# Redesigning a minibinder against a bacterial N-acetyltransferase

The starting design was a helical minibinder of 68 residues, modelled against a site made of helices, strands and loops on a bacterial N-acetyltransferase.

Target sequence: MSEPFIYSITEALRDGTRILIRAIRPEDKPLLLKHFHSLSERSIYYRFFGHKRSLEQADLRGLTELDFVNHVGLAATIETEGTERFIGVGRYLRGVDEAAAEVAFAVLDEFQGRGIGTILLHHLAQIARRQGINKFAAYVMGDNHQMLEVFANSGFRTHDRYDAGTVRVTLDLADSPKDSRQ

Starting binder: MSDKLLSILEKGLKNPLFQLFTTAGVAVKQFIKKIEEGTVTEESKEEIKEILKNHPKFFPDFDDKDFD

Predicted structure:
């Protein structure tokens, strides 16, 4: 007996703005495409290490048709006048070492610096630990100070390795933050 | 550094799913530049080997000999 993966939690930003953190679903392809096209060139560059990319239907299938075992994706959303909008996406991909995963985030520029990346990271970490993952890794551009701060202030023990303008960040998930509310 | 290694790295880097699923593409792109400039170090070789081993779907054909 199995049930579909369901994850949906309301969070509040420091200014009182309510957001929803939820599992990405196959029907989210239009929302994800709009999110991608709403990112600035700099945010695309930090996330994808390149300029201006289209997302084809096969890409959207891979990004939304998730097994929630090896590939987990969460969206941060707001609702405005009955319309849901993605304002951030966080995901992890489990590695060949099944106790480790690589994380990636994209938060809309007007919503950056408001704690959304940290909220997404903590929810991903909670899911990952329940599935036996004890380490996250990411490669971050050295001038992406906001993303580096998300990892540094996460409450997880981190190890940073700087190489040629890139920071390899490793988070130890075995020491969960004391500030978990789930 | 072999021409085969450069081809393997470029093929994986061009894969849109690699870019969409991971952030390791930054490091791969920088390593390709180091190959072209002749500035590869032993530390950078070890980092790239780790990336390739962790992403076998995108880099299926590499061999340690390709780094020589």
């Amino acid at each position: 007996m199995s049930e579909p993966f369901i994850y949906s939690i309301t969070e509040a930003l420091r200014d009182g703005t309510r957001i929803l953190i939820r599992a990405i679903r196959p029907e989210d392809k239009p929302l994800l495409l709009k999110h991608f096209h709403s990112l600035s060139e700099r945010s695309i560059y930090y996330r994808f290490f390149g300029h201006k990319r289209s997302l084809e239907q096969a890409d959207l299938r891979g990004l939304t048709e998730l097994d929630f075992v090896n590939h987990v994706g969460l969206a941060a959303t707001i609702e405005t006048e009955g319309t849901e909008r993605f304002i951030g996406v966080g995901r992890y991909l489990r590695g060949v070492d099944e106790a480790a995963a690589e994380v990636a985030f994209a938060v809309l520029d007007e919503f950056q610096g408001r704690g959304i990346g940290t909220i997404l990271l903590h929810h991903l970490a909670q899911i990952a630990r329940r599935q036996g993952i004890n380490k996250f890794a990411a490669y971050v551009m050295g001038d992406n100070h906001q993303m580096l701060e998300v990892f540094a202030n996460s409450g997880f023990r981190t190890h940073d390795r700087y190489d040629a303008g890139t920071v390899r960040v490793t988070l130890d998930l075995a020491d969960s933050p004391k500030d978990s509310r789930q | 550094m072999s021409d085969k290694l450069l081809s393997i790295l470029e093929k994986g880097l061009k894969n849109p799913l690699f870019q969409l699923f991971t952030t390791a593409g930054v490091a791969v792109k920088q390593f390709i530049k180091k190959i072209e400039e002749g500035t590869v170090t032993e530390e950078s070789k070890e980092e790239i080997k780790e990336i390739l081993k962790n992403h076998p779907k995108f880099f299926p054909d590499f061999d340690d000999k390709d780094f020589d």

Every structure and every effect on binding described here came from computation, not experiment.

The binder's second helix laid Leu20 and Phe21 against a largely nonpolar patch that included the target's Phe48, Leu63 and His71. The next loop and the start of the third helix met target Glu102, while binder Thr23, Ala24, Ala27 and Ile51 gathered around target Tyr139. At the edge, binder Lys34 and Glu50 formed salt bridges with target Asp163 and Arg168.

Each mutant was built on, and compared with, the best design so far, called the template. All replacements were in the binder.

## Gln19→Arg/Glu50→Gln

With Gln19→Arg/Glu50→Gln, predicted binding was worse, and the mutant could not be placed reliably. Gln19 had rested against target Phe49, its backbone hydrogen bonded to target Arg47, and Glu50 had paired with target Arg168. Adding a positive charge near one arginine or removing the partner of another could have hurt, but the two effects could not be separated.

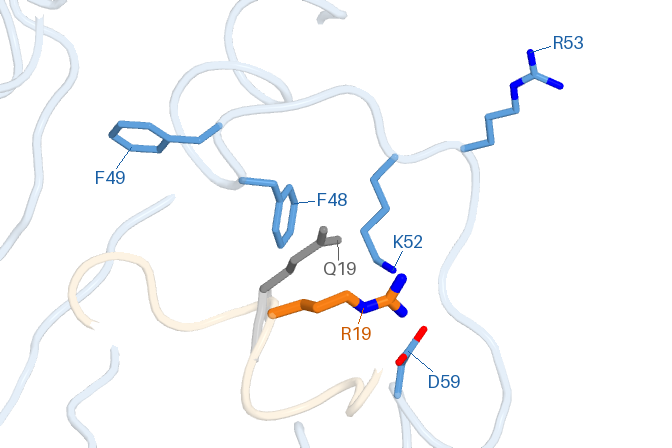
Gln19→Arg near target Phe48, Phe49 and Arg53, with the old side chain in gray, the new one in orange and target residues in blue. The close-ups each come from a single predicted structure, whose polar contacts are dashed; the description keeps to bonds found in a majority of the models.

## Lys29→Asn

The modelled grip of the Lys29→Asn mutant tightened. Lys29, in the third helix, had hydrogen bonded to the backbone of target Phe49, whereas the shorter, neutral asparagine only grazed target His51. Losing a hydrogen bond did not explain the gain. Asn29 was carried forward.

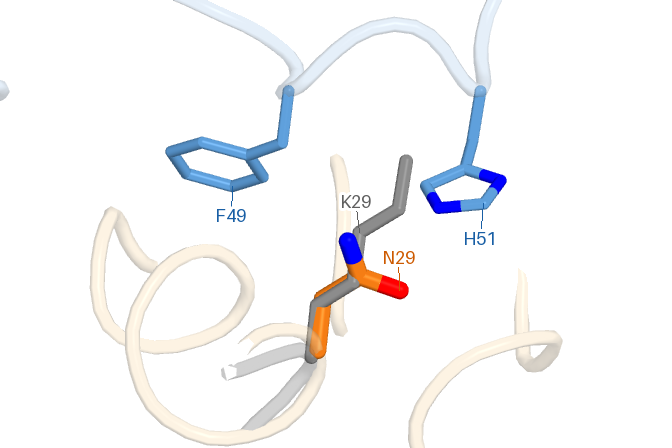
Lys29→Asn beside target Phe49 and His51.

## Ala24→Asp

My reading of the prediction was that Ala24→Asp weakened binding greatly. Ala24 had sat against target Tyr139, close to target Glu102, and the mutant found no dependable position. A carboxylate here would probably be both crowded and repelled by the glutamate.

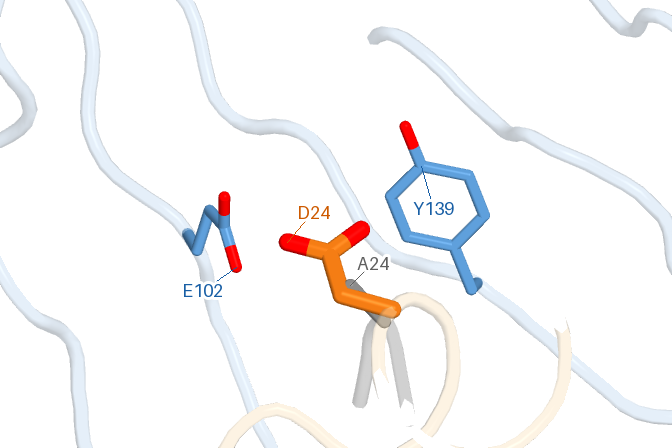
Ala24→Asp laid onto the earlier design's pose, with target Glu102 and Tyr139.

## Val26→Ile

Applied to the template, Val26→Ile yielded a binder predicted to be tighter. Valine had touched target Phe49, Met141 and Thr166. Isoleucine kept these neighbours and also reached Tyr139, so its extra carbon plausibly filled spare nonpolar space. Binder Gln30 also gained a hydrogen bond to the backbone of target Ala164. Ile26 joined the template.

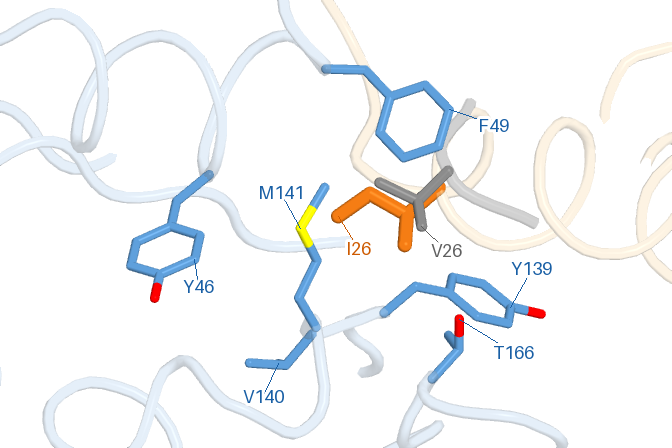
Val26→Ile among target Phe49, Tyr139, Met141 and Thr166.

## Glu43→Ala

Computed binding strength for Glu43→Ala seemed far lower than the template's, and the mutant's placement became uncertain. Glu43, in the fourth helix, had only brushed target Arg161. Longer-range charge attraction may have mattered, but so faint a contact did not account for so large a loss.

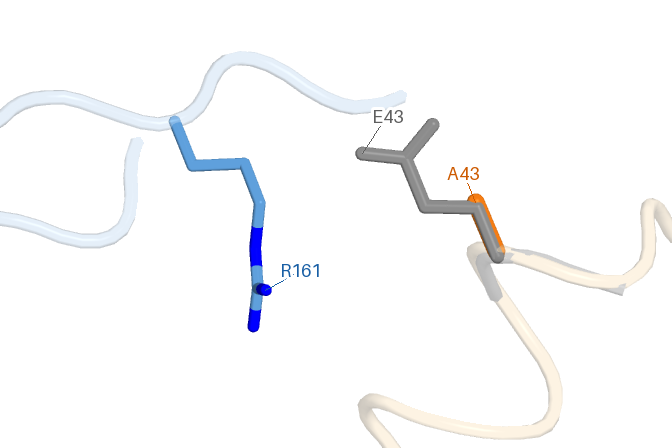
Glu43→Ala laid onto the earlier design's pose, near target Arg161.

## Thr22→Ser

Under Thr22→Ser, predicted binding was essentially unaffected. Both side chains hydrogen bonded to target Glu102 from the binder's loop, suggesting that threonine's methyl group was dispensable. Binder Thr23 and Ala24 gained hydrogen bonds to the same glutamate, while Gln30 lost its bond to target Ala164. The template kept threonine.

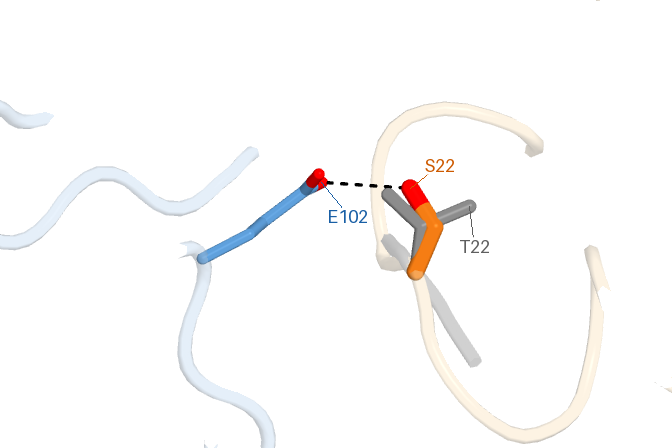
Thr22→Ser next to target Glu102.

## Gln19→Leu/Ala24→Ser

The Gln19→Leu/Ala24→Ser mutant was predicted to hold the target more tightly. Leu19 preserved the backbone hydrogen bond to target Arg47 and added contact with target Phe49 and His51, aromatic neighbours that suit a greasy side chain. Ser24 stayed against target Tyr139 and hydrogen bonded to Glu102 through both backbone and side chain, offering a small donor where aspartate had offered a like charge.

Nearby, binder Thr22 traded its bond to Glu102 for a backbone bond to Arg47, and Ile26 slipped away from target Met141 and Thr166. Either replacement could have driven the gain, and both were kept.

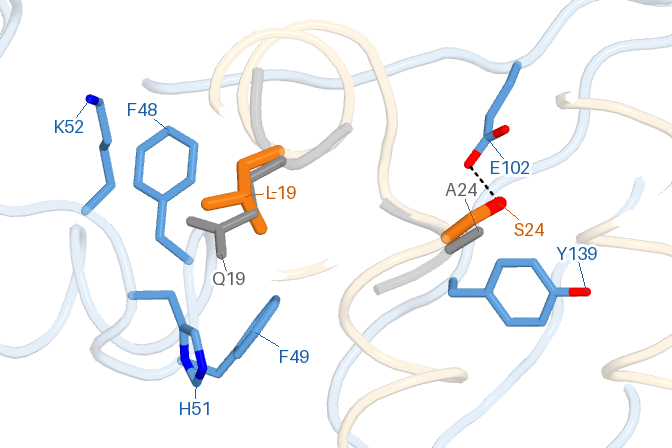
Gln19→Leu/Ala24→Ser with target Phe49, His51, Glu102 and Tyr139.

## Phe21→Met/Thr22→Ser

My guess from the modelling was that Phe21→Met/Thr22→Ser left binding about the same. Phe21 had covered target Gly62, Leu63 and His71, while the more flexible methionine lay against His71 and Leu93. Ser22 hydrogen bonded to target Glu102 in place of threonine's backbone bond to Arg47. Binder Thr23 and Ser24 each lost a bond to Glu102, so gains and losses may have cancelled. The template stood.

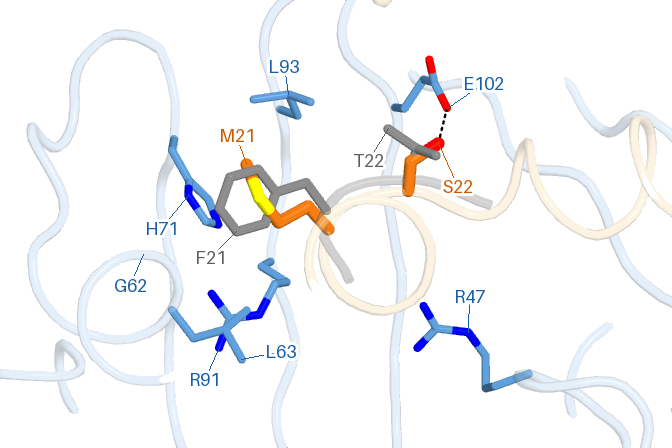
Phe21→Met/Thr22→Ser with target Leu63, His71, Leu93 and Glu102.

## Asp64→Glu

Introducing Asp64→Glu gave a binder computed to be roughly equivalent to the template. The position lay in a loop near the binder's C-terminus, where neither acid made lasting contact with the target. It was not adopted.

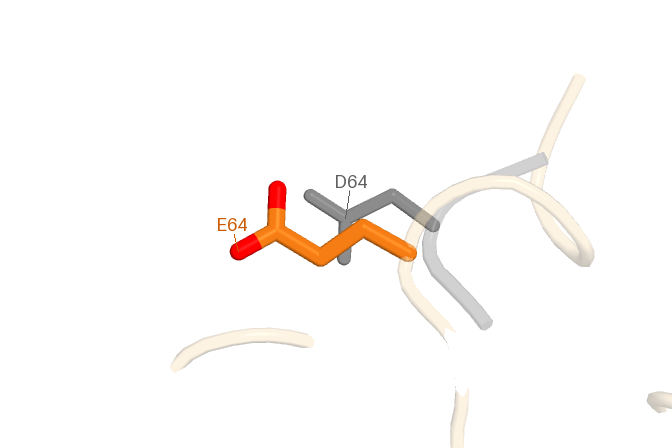
Asp64→Glu, with no target residue close enough to be drawn.

## Phe21→Met/Thr22→Ser/Ser44→Asp

Predicted binding strength for Phe21→Met/Thr22→Ser/Ser44→Asp seemed higher than the template's. Met21 again met target His71 and Leu93, and Ser22 again bonded to Glu102. Along the second helix, binder Pro16 and Leu17 gained contacts with target Phe48 and Gly62 respectively, while Leu19 left Phe49 and His51.

Since the first two replacements had been neutral on this same template, Ser44→Asp appeared to make the difference, at least in their company. Its contacts did not show why: serine had merely skimmed target Asp163, and aspartate put a like charge near it. All three replacements were carried forward.

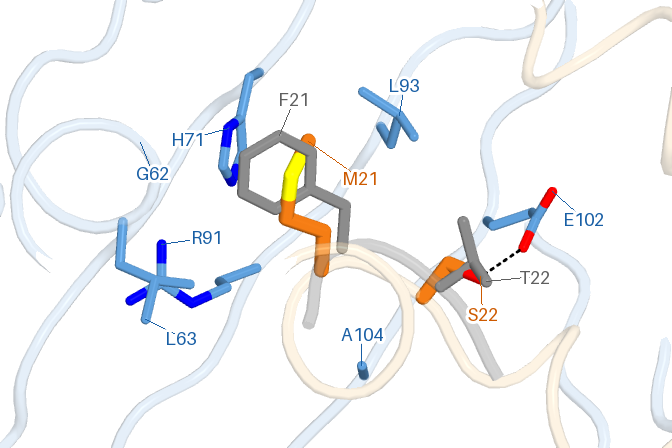
Phe21→Met and Thr22→Ser with target Leu63, His71, Leu93 and Glu102.

## Glu47→Arg

With Glu47→Arg, binding was expected to be worse. In the template, binder Glu47 leaned on target Tyr139, hydrogen bonded to it and formed a salt bridge with target Arg161. Arginine still touched the tyrosine and found a salt bridge with target Asp163, but it lost the hydrogen bond and brought positive charge near Arg161. The new pairing apparently did not repay those costs.

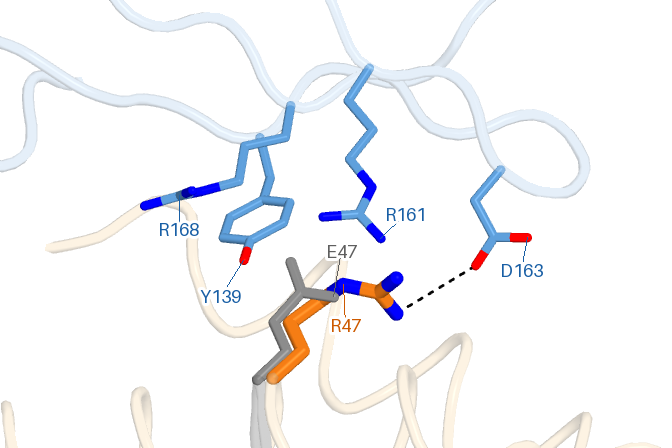
Glu47→Arg among target Tyr139, Arg161, Asp163 and Arg168.

## Ser24→Asp/Ile26→Met/Glu47→Asp

The modelled grip of the Ser24→Asp/Ile26→Met/Glu47→Asp mutant loosened sharply, leaving no trustworthy arrangement. Ser24 had bonded to target Glu102, Ile26 had nestled among target Phe49, Tyr139, Val140, Met141 and Thr166, and Glu47 had reached target Arg161. Asp24 was a likely culprit, given its earlier effect alone, though a reshaped side chain at 26 or a shorter acid at 47 could have contributed.

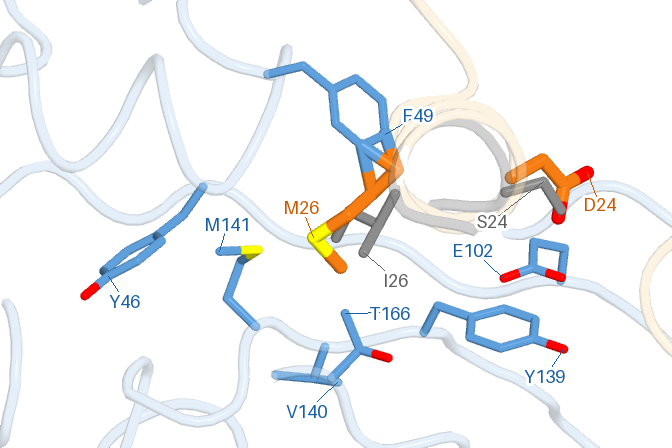
Ile26→Met and Ser24→Asp with target Phe49, Glu102, Tyr139 and Met141.

## Ser24→Tyr/Lys53→Ile

I took the prediction to mean that Ser24→Tyr/Lys53→Ile weakened binding severely. The mutant had no well-defined seat on the target. Tyrosine probably overfilled the space where serine had bonded to target Glu102. Lys53 had only grazed target Val96, but its replacement could not be ruled out as a cause.

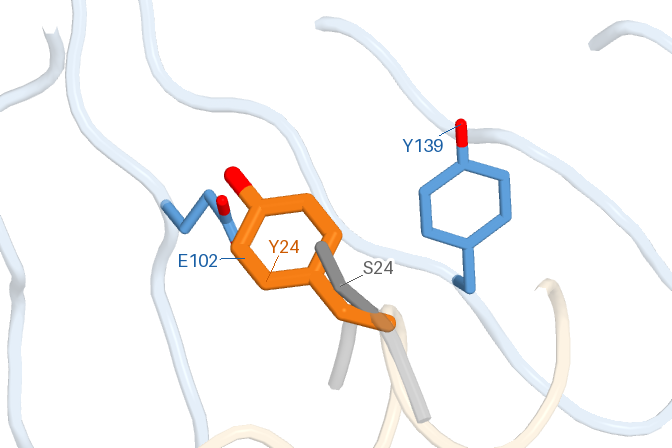
Ser24→Tyr laid onto the earlier design's pose, with target Glu102 and Tyr139.

## Leu19→Ile/Ser22→Lys/Ala27→Ile

Together, Leu19→Ile/Ser22→Lys/Ala27→Ile yielded a binder predicted to be far looser, with no reliable placement. Leu19 had touched target Phe48, Ser22 had bonded to Glu102, and Ala27 had sat against Tyr139. Lysine might seem a natural partner for glutamate, but it and Ile27 both added bulk where small residues had fitted. Crowding was plausible, though no single replacement could be blamed.

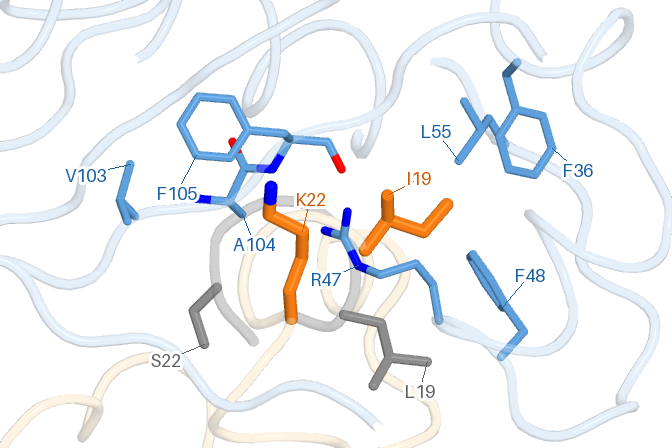
Ser22→Lys and Leu19→Ile laid onto the earlier design's pose, near target Arg47, Phe48 and Ala104.

## Leu13→Phe/Glu47→Ile

Computed binding for Leu13→Phe/Glu47→Ile seemed far weaker than the template's, and the model could not settle on a complex. Leu13, in the first helix, had rested on target Phe49, where a larger ring might not fit. Isoleucine at 47 could supply neither the hydrogen bond to target Tyr139 nor the salt bridge to Arg161. Either change may have been costly.

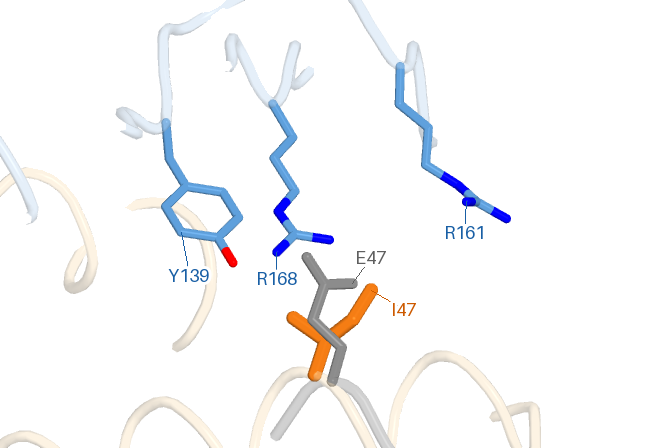
Glu47→Ile near target Tyr139, Arg161 and Arg168.

## The final design and what the target wants

The best design was the Phe21→Met/Thr22→Ser/Ser44→Asp mutant, which also inherited Gln19→Leu, Ala24→Ser, Val26→Ile and Lys29→Asn. It was predicted to bind far better than the starting design, with a confidently modelled interface.

Final binder: MSDKLLSILEKGLKNPLFLLMSTSGIAVNQFIKKIEEGTVTEEDKEEIKEILKNHPKFFPDFDDKDFD

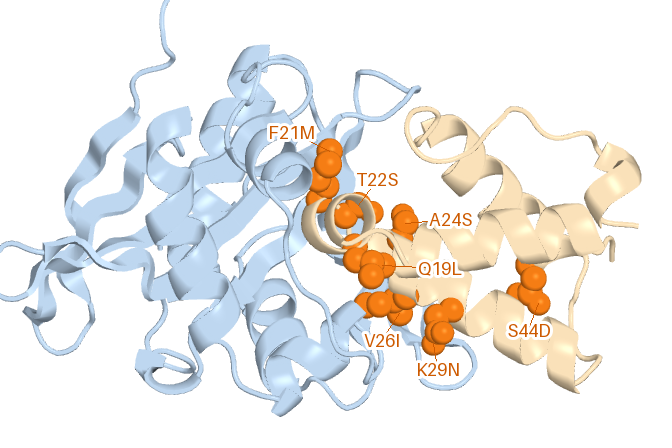
The final complex, with the target in pale blue, the binder in pale orange and side chains that differ from the start as orange spheres.

The predictions favored a nonpolar second helix, with binder Pro16, Leu17, Leu19 and Leu20 covering the target's Phe48 and Leu63 region and backbone hydrogen bonds reaching Arg47. Methionine or phenylalanine served at binder position 21, and isoleucine was preferred to valine at 26, between target Phe49 and Tyr139.

Around target Glu102, the models favored small hydrogen bond donors: serine or threonine at binder position 22, and serine at 24, where alanine also fitted. Target Tyr139 was flanked by binder Thr23, Ala27, Ile51 and Glu47. Acids were preferred at binder positions 43 and 47, near target Arg161, while Asn29 and Asp44 helped for reasons the contacts left open.

The predictions argued most clearly against aspartate at 24, alanine at 43 and arginine at 47. They also cautioned against bulky side chains at 22, 24 and 27, although those were tried only alongside other replacements.